# Fitting a nanobody to a charged, loop-rich site

Charged side chains and exposed backbone are already well served by water. To cover such a surface, a binder must replace the hydrogen bonds it displaces, accommodate both signs of charge, and find nonpolar patches to rest against. That is the problem posed by this site on a stress-response A/B barrel domain-containing protein from Pseudomonadota, where arginines, acidic residues and prolines lie close together, mostly in loops.

Target sequence: MMQHVVMFRRLPHVVADPAREAALVERMRGLDREIDFIRAWRVSANELDRPICWDYLLEATFDDAAAVARYLPHPAHQALIAELKTYFEWVACDYTR

Starting nanobody: EVQLQASGGGLVQAGGSLRLSCAASRSLSSFSQSGWYRQAPGKQRELVASIRFDGSIYYPDSVKGRFAISRDNAENTVYLQMNSLKPEDTAVYYCNTKRKKLKSFWGQGTQVTVSS

Folding the sequences together gives this model.
Amino acid sequence: MMQHVVMFRRLPHVVADPAREAALVERMRGLDREIDFIRAWRVSANELDRPICWDYLLEATFDDAAAVARYLPHPAHQALIAELKTYFEWVACDYTR
Amino acid sequence: EVQLQASGGGLVQAGGSLRLSCAASRSLSSFSQSGWYRQAPGKQRELVASIRFDGSIYYPDSVKGRFAISRDNAENTVYLQMNSLKPEDTAVYYCNTKRKKLKSFWGQGTQVTVSS
């Protein structure tokens, strides 16, 4: 199974808006309901006040690398990242479990 | 709580340079981000440079290539080198630090005036 792990952090100029961020994070949490070949999907907020920490963690499971390749251009994913990139930057790690 | 002391402002001719300093009362390594904002009369305060804990740097297009932020962790000081200054850069400049939990700390402003 392919694991897709992504860490997100707020862009430097983003002004705090808890209601906007909560709504956007809930959109992230719900993406697996729009893409039926996602096997597992979890978004977690960072809880510790440490400078090295990022702000959110996505943990996703796909069948294989080909499933990840289908996911990346998926219209629901693209719509979400269009909004996400206004407020966040991110890094990813993909590995076999 | 952290105290931030900004200095180095002044009057300079267009095309000139200034270097701002921001001394922090505690280690900069405890903040996720440090940076400089400016506010001109009648305008909103805007970010002009930031440096993250991991050293990554951001500039808006209005100052990119002219301004350079740096950090000295041994001196607990953040610097802003401002080159090729324009009258439009005239503002009060503020240093800022942030914790990961979005708690911000602000220094006193230092006036920068760029004459034509």

All structures and outcomes described here come from computation, and none has been measured in an experiment. Residues are numbered sequentially along each chain, without an antibody numbering scheme.

In the starting model, all three of the nanobody's complementarity-determining regions (CDRs) meet the target. CDR1 touches target P12, CDR2 reaches R9, E89 and the P51–I52 patch, and CDR3 runs along the stretch from E47 to D55. Each variant is made from the running best, initially the starting design, and compared with it.

## F53L

F53L replaces an aromatic ring in CDR2 with a branched aliphatic side chain, and predicted affinity is lower. Leucine lies against target P51 and I52 just as phenylalanine does, while packing against target D49 passes from binder K101 to K100. The unchanged partners at position 53 do not explain the loss, although a flat ring may cover proline better than leucine can. F53 stays.

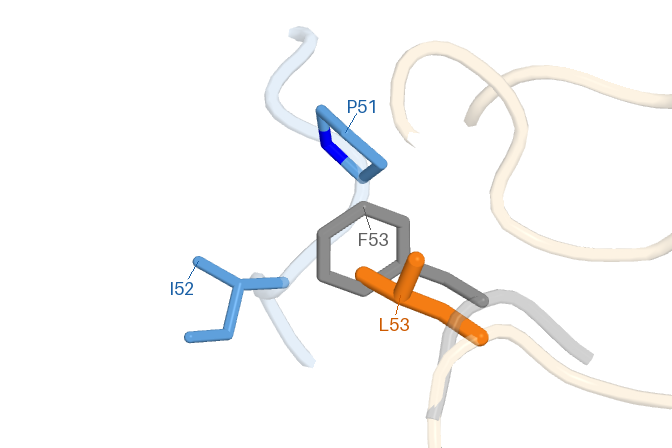
F53L beside target P51 and I52, with the old side chain in gray, the new one in orange and target residues in blue. The close-ups each come from a single predicted structure, whose polar contacts are dashed; only those that persist from model to model count as bonds in the text.

## F53E

With F53E, which puts a carboxylate at the same position, the predicted effect is strongly negative. The model no longer places the nanobody reliably, so there are no new contacts to read. Target P51 and I52 offer nonpolar side chains, and burying a charge against them would probably cost hydration with little in return.

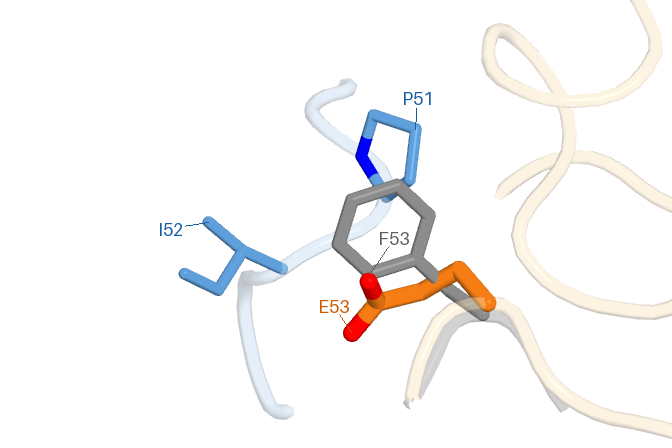
F53E with target P51 and I52.

## F31K

The CDR1 edit F31K exchanges phenylalanine for lysine, and the variant is predicted to bind far more weakly. F31 only grazes target P51, yet the variant has no dependable binding geometry. So faint a contact cannot account for the result. The ring may help to shape its own loop, or the added charge may be poorly tolerated.

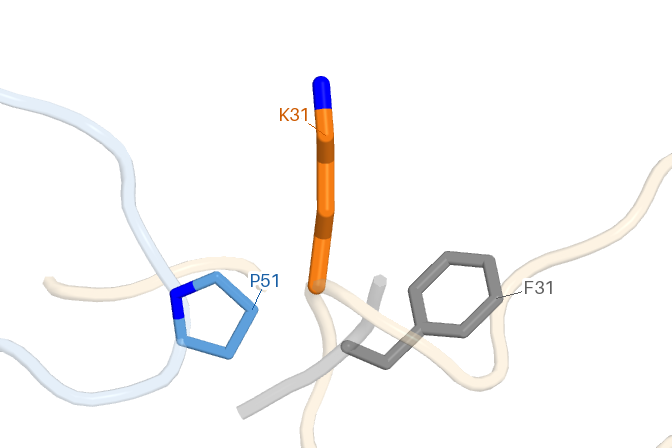
F31K with target P51.

## R52A

R52A shortens a CDR2 arginine to alanine, and the modelled interface deteriorates sharply. Binder R52 rests on target R9 and P12, donates a hydrogen bond to the R10 backbone and forms a salt bridge with E89. A methyl group can supply neither polar interaction, and no convincing complex emerges. Together, the arginine's contacts appear to outweigh its closeness to the like charge of target R9.

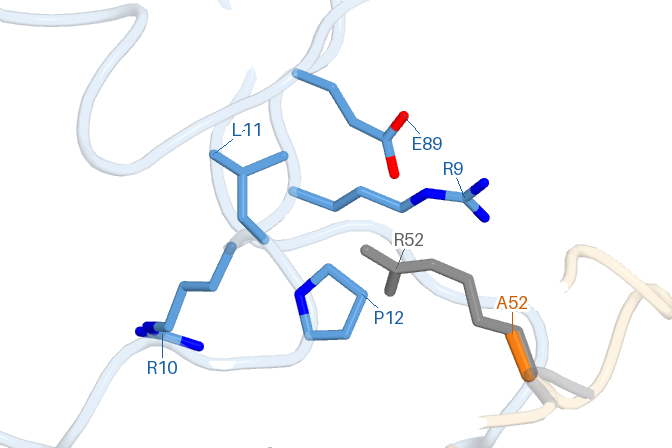
R52A, laid onto the earlier design's pose, with target R9, R10, L11, P12 and E89.

## S30Y/D54K/S56D

S30Y/D54K/S56D enlarges a CDR1 residue and rearranges charge in CDR2, with a negative predicted effect. Binder D54 has a salt bridge to target R9, whereas K54 finds no lasting partner. D56 takes up a salt bridge to R9 in place of the serine's hydrogen bond, and Y30, like S30, only brushes target P51.

Elsewhere, binder S32 gains packing on P51 and R99 gains a hydrogen bond to the target D49 backbone, while K101 loses its packing on D49. Moving the acid may offer partial compensation, but the three effects cannot be separated.

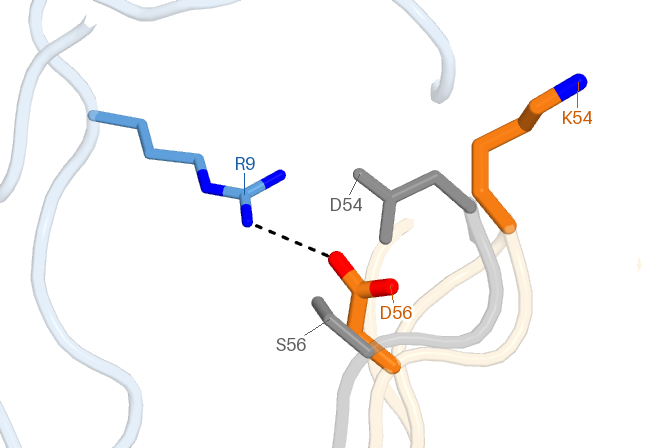
S56D and D54K with target R9.

## F53Y

F53Y adds a hydroxyl to the CDR2 ring and leaves predicted affinity essentially unchanged. Tyrosine keeps the contacts with target P51 and I52. Set beside leucine and glutamate, this suggests that the patch prefers an aromatic face and is indifferent to the hydroxyl. The running best retains phenylalanine.

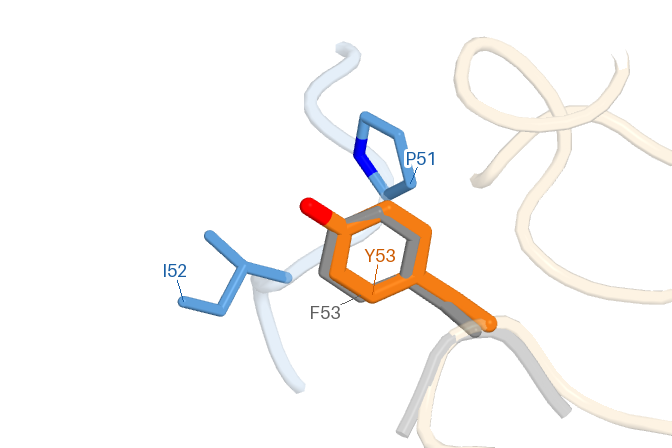
F53Y with target P51 and I52.

## D54P

D54P introduces proline into CDR2, and predicted affinity is much lower. The carboxylate that pairs with target R9 is gone, and the nanobody's placement becomes uncertain. The variant containing D54K also gives up this salt bridge but suffers less, so proline's backbone constraint, or the lack of a substitute acid at position 56, may add to the cost.

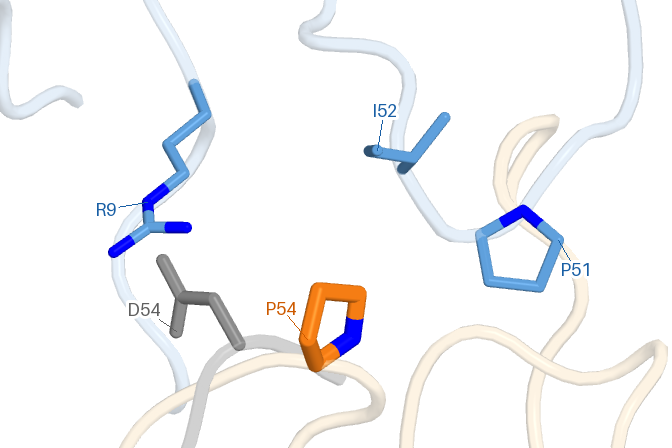
D54P with target R9, P51 and I52.

## R52E/K100S/L102W

R52E/K100S/L102W reverses a charge in CDR2 and alters two CDR3 side chains. The predicted effect is strongly negative, with no trustworthy arrangement of the complex. In the running best, K100 forms a salt bridge with target D55 and hydrogen bonds with D49 and C53, while L102 leans on target R10. Serine cannot replace that salt bridge, and E52 would face the like charge of target E89. Losing R52 is already costly alone, so this variant says little about the other two edits.

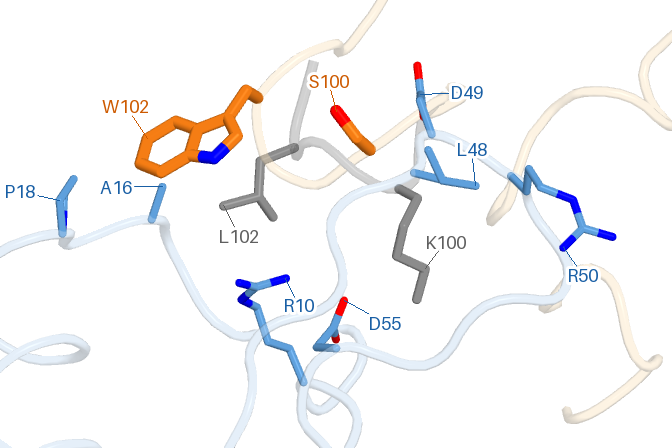
K100S and L102W, laid onto the earlier design's pose, with target R10, A16, P18, L48, D49, R50 and D55.

## F53S/D54Y/Y58F

Three CDR2 positions change in F53S/D54Y/Y58F, and the nanobody is predicted to bind much more weakly. The edits remove the ring on target P51 and I52, the acid paired with R9, and the hydroxyl of the tyrosine lying on P12. The first two losses are plausible causes, but the model gives no reliable new contacts and no edit is isolated.

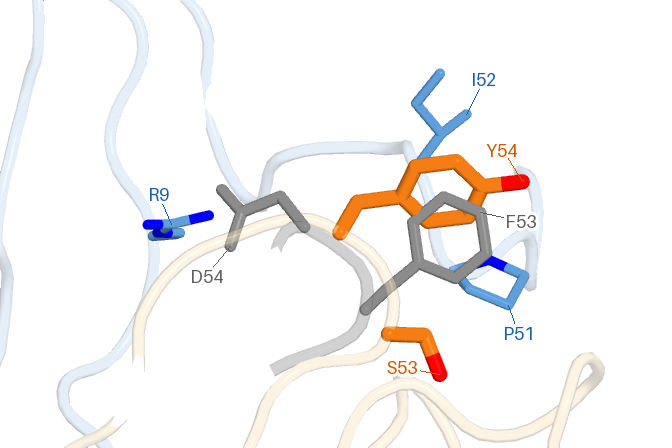
D54Y and F53S with target R9, P51 and I52.

## F53P/S56Y/Y58H

Under F53P/S56Y/Y58H, also within CDR2, the modelled interface deteriorates severely. Proline takes away the ring that covers target P51 and I52, a bulky tyrosine replaces the serine bonded to R9, and histidine offers P12 a smaller, more polar ring. Any of these could contribute to the failure to find a well-defined complex.

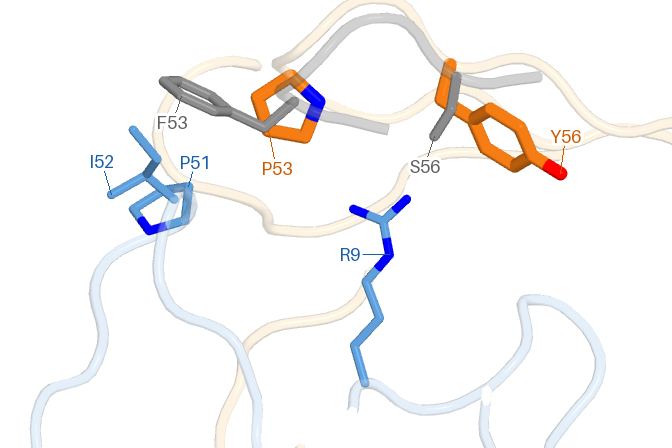
F53P and S56Y with target R9, P51 and I52.

## S56R

S56R places a long, basic side chain in CDR2, and predicted affinity is far lower. The original serine hydrogen-bonds to target R9, while the variant cannot be positioned with confidence. Crowding and repulsion between the two arginines are likely reasons, especially with binder R52 already nearby. The starting design remains the running best.

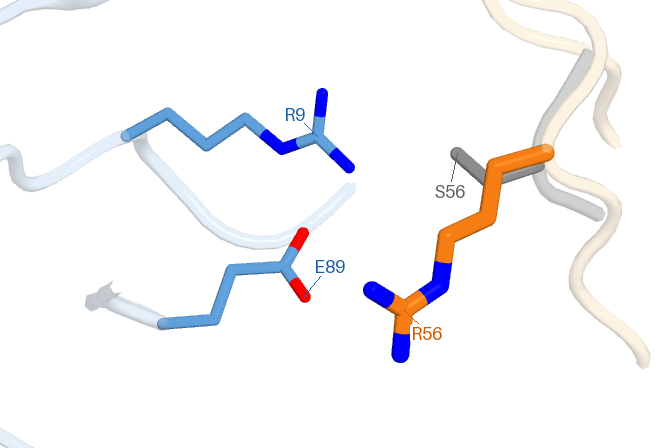
S56R with target R9 and E89.

## K101L

K101L exchanges a CDR3 lysine for leucine, and the variant is predicted to bind more tightly. Lysine hydrogen-bonds to the backbone of target E47 and lies against D49. Leucine gives up that bond but packs along E47, L48 and D49. Even an acidic loop presents nonpolar carbon atoms, and covering them may be worth more than a hydrogen bond that competes with water. This variant becomes the running best.

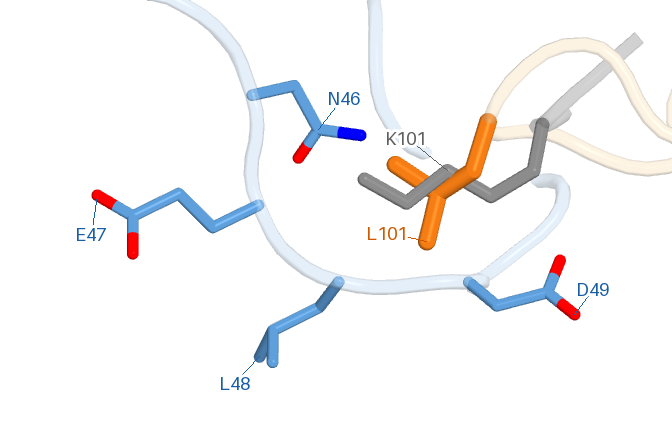
K101L with target N46, E47, L48 and D49.

## Q33L/K98R/L102M

Q33L/K98R/L102M combines one CDR1 edit with two in CDR3, and the predicted effect is negative. L33 still rests on target P12 but loses glutamine's hydrogen bond to its backbone. R98 makes a hydrogen bond to that backbone, whereas K98 in the running best now only skims P12 and V14. At position 102, packing moves from target R10 to A16. The lost glutamine bond or the lost R10 contact may outweigh the gains, and the variant is set aside.

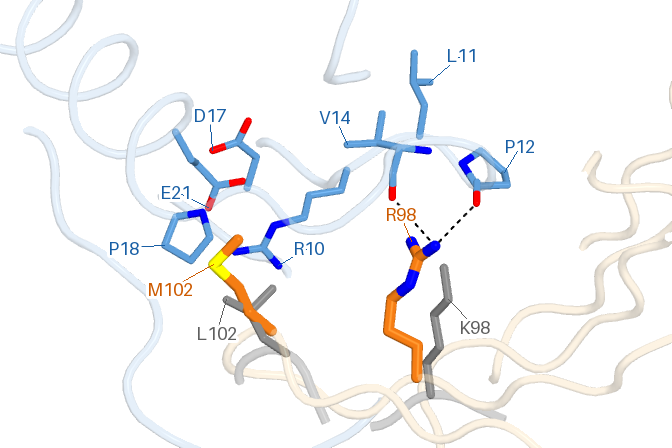
L102M and K98R with target R10, L11, P12, V14, D17, P18 and E21.

## K98R/R99T/L102M

K98R/R99T/L102M makes three changes in CDR3, and the modelled interface improves. R98 hydrogen-bonds to the backbones of both target P12 and V14, a span suited to arginine's broad guanidinium group. Flexible M102 keeps leucine's contact with target R10 and also reaches A16. T99 hardly meets target D49, giving up the packing and salt bridge that R99 has in the running best. However, binder L101 gains a backbone hydrogen bond to D49, and K100 gains packing on target R50.

The smaller residue at 99 may let the loop settle more closely. The previous variant shares K98R/L102M but differs at both 33 and 99, so neither position alone can be credited with the contrast. All three edits join K101L in the running best.

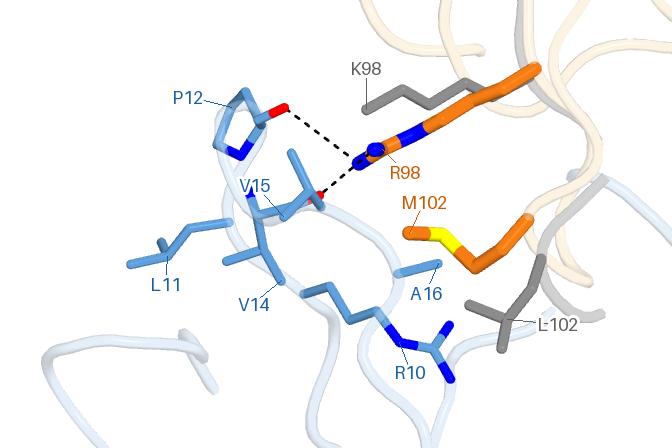
L102M and K98R with target R10, L11, P12, V14, V15 and A16.

## S29L/S30T/S34L

S29L/S30T/S34L enlarges three CDR1 serines, and the predicted effect is about neutral. Positions 29 and 30 stay at the fringe of target P51, and position 34 has no persistent target contact before or after. Binder T99 gains a hydrogen bond to target D49 without evident benefit. The added carbon apparently finds little to cover, and the edits are not kept.

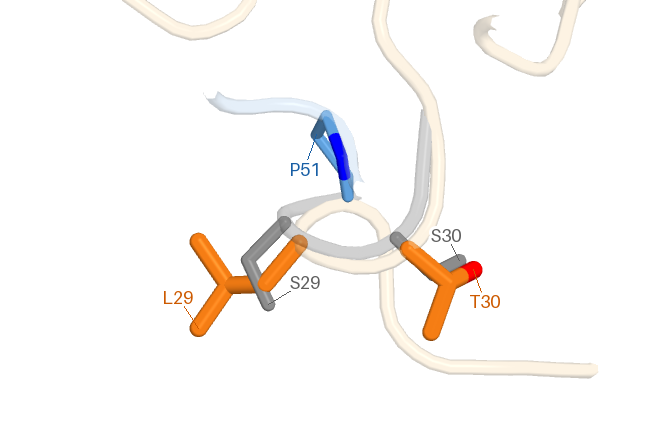
S29L and S30T with target P51.

## R52L/S56E/L101Y

With R52L/S56E/L101Y, spanning CDR2 and CDR3, predicted affinity is much lower. L52 preserves packing on target R9 and P12 but loses the R10 backbone bond and the E89 salt bridge. E56 pairs with R9, which serine now touches only lightly, but also sits near the like charge of E89. Y101 keeps the packing on target L48 and D49 and hydrogen-bonds to the backbones of E47 and D49.

Other contacts shift as well. Binder K100 trades packing on target R50 and C53 for P51, Y58 gains target H13, and framework L47 loses target P12. Loss of R52's polar contacts would fit the R52A result, though the other edits may share the cost.

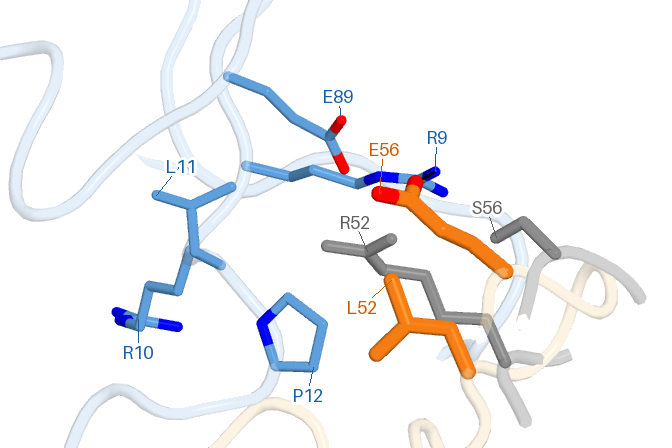
R52L and S56E with target R9, R10, L11, P12 and E89.

## S30T

S30T alone adds a methyl group in CDR1, and predicted affinity stays about the same. Threonine, like serine, makes only glancing contact with target P51, as expected of a peripheral position. The edit is not carried forward.

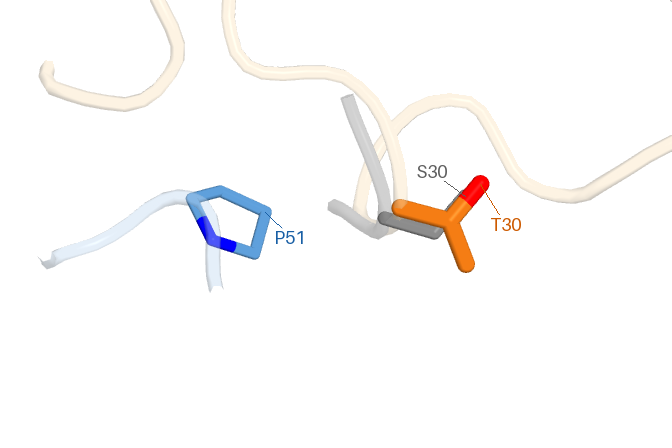
S30T with target P51.

## The resulting design

The best design overall carries K98R/R99T/K101L/L102M, all in CDR3. It is predicted to bind more tightly than the starting nanobody, and confidence in its modelled interface is moderate.

Final nanobody: EVQLQASGGGLVQAGGSLRLSCAASRSLSSFSQSGWYRQAPGKQRELVASIRFDGSIYYPDSVKGRFAISRDNAENTVYLQMNSLKPEDTAVYYCNTRTKLMKSFWGQGTQVTVSS

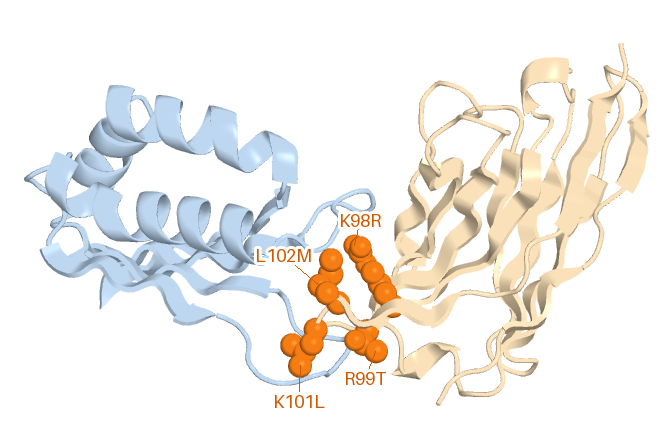
The whole final complex, with the target in pale blue, the binder in pale orange and the side chains of K98R/R99T/K101L/L102M as orange spheres.

## What this target wants from a binder

The predictions favor keeping the chemistry of CDR2: arginine at 52 to link target E89 with the R10 backbone, phenylalanine or tyrosine at 53 over P51 and I52, and aspartate at 54 facing R9. Binder Q33, Y58 and framework L47 gather around target P12, while K100 ties CDR3 to target D49, C53 and D55, although none of these four positions is tested alone.

In CDR3, the models favor leucine at 101 against target L48 and D49. They also favor, as a set, arginine at 98 to bond with exposed backbone, threonine at 99, and methionine at 102 to span target R10 and A16.

The predictions argue against removing R52, replacing the aromatic ring at 53, or introducing proline at 54, arginine at 56 or lysine at 31. Extra bulk at 29, 30 and 34 brings no predicted gain. The favored binder preserves the charge pairs and aromatic packing of CDR2 while fitting CDR3 more closely to the target's loops.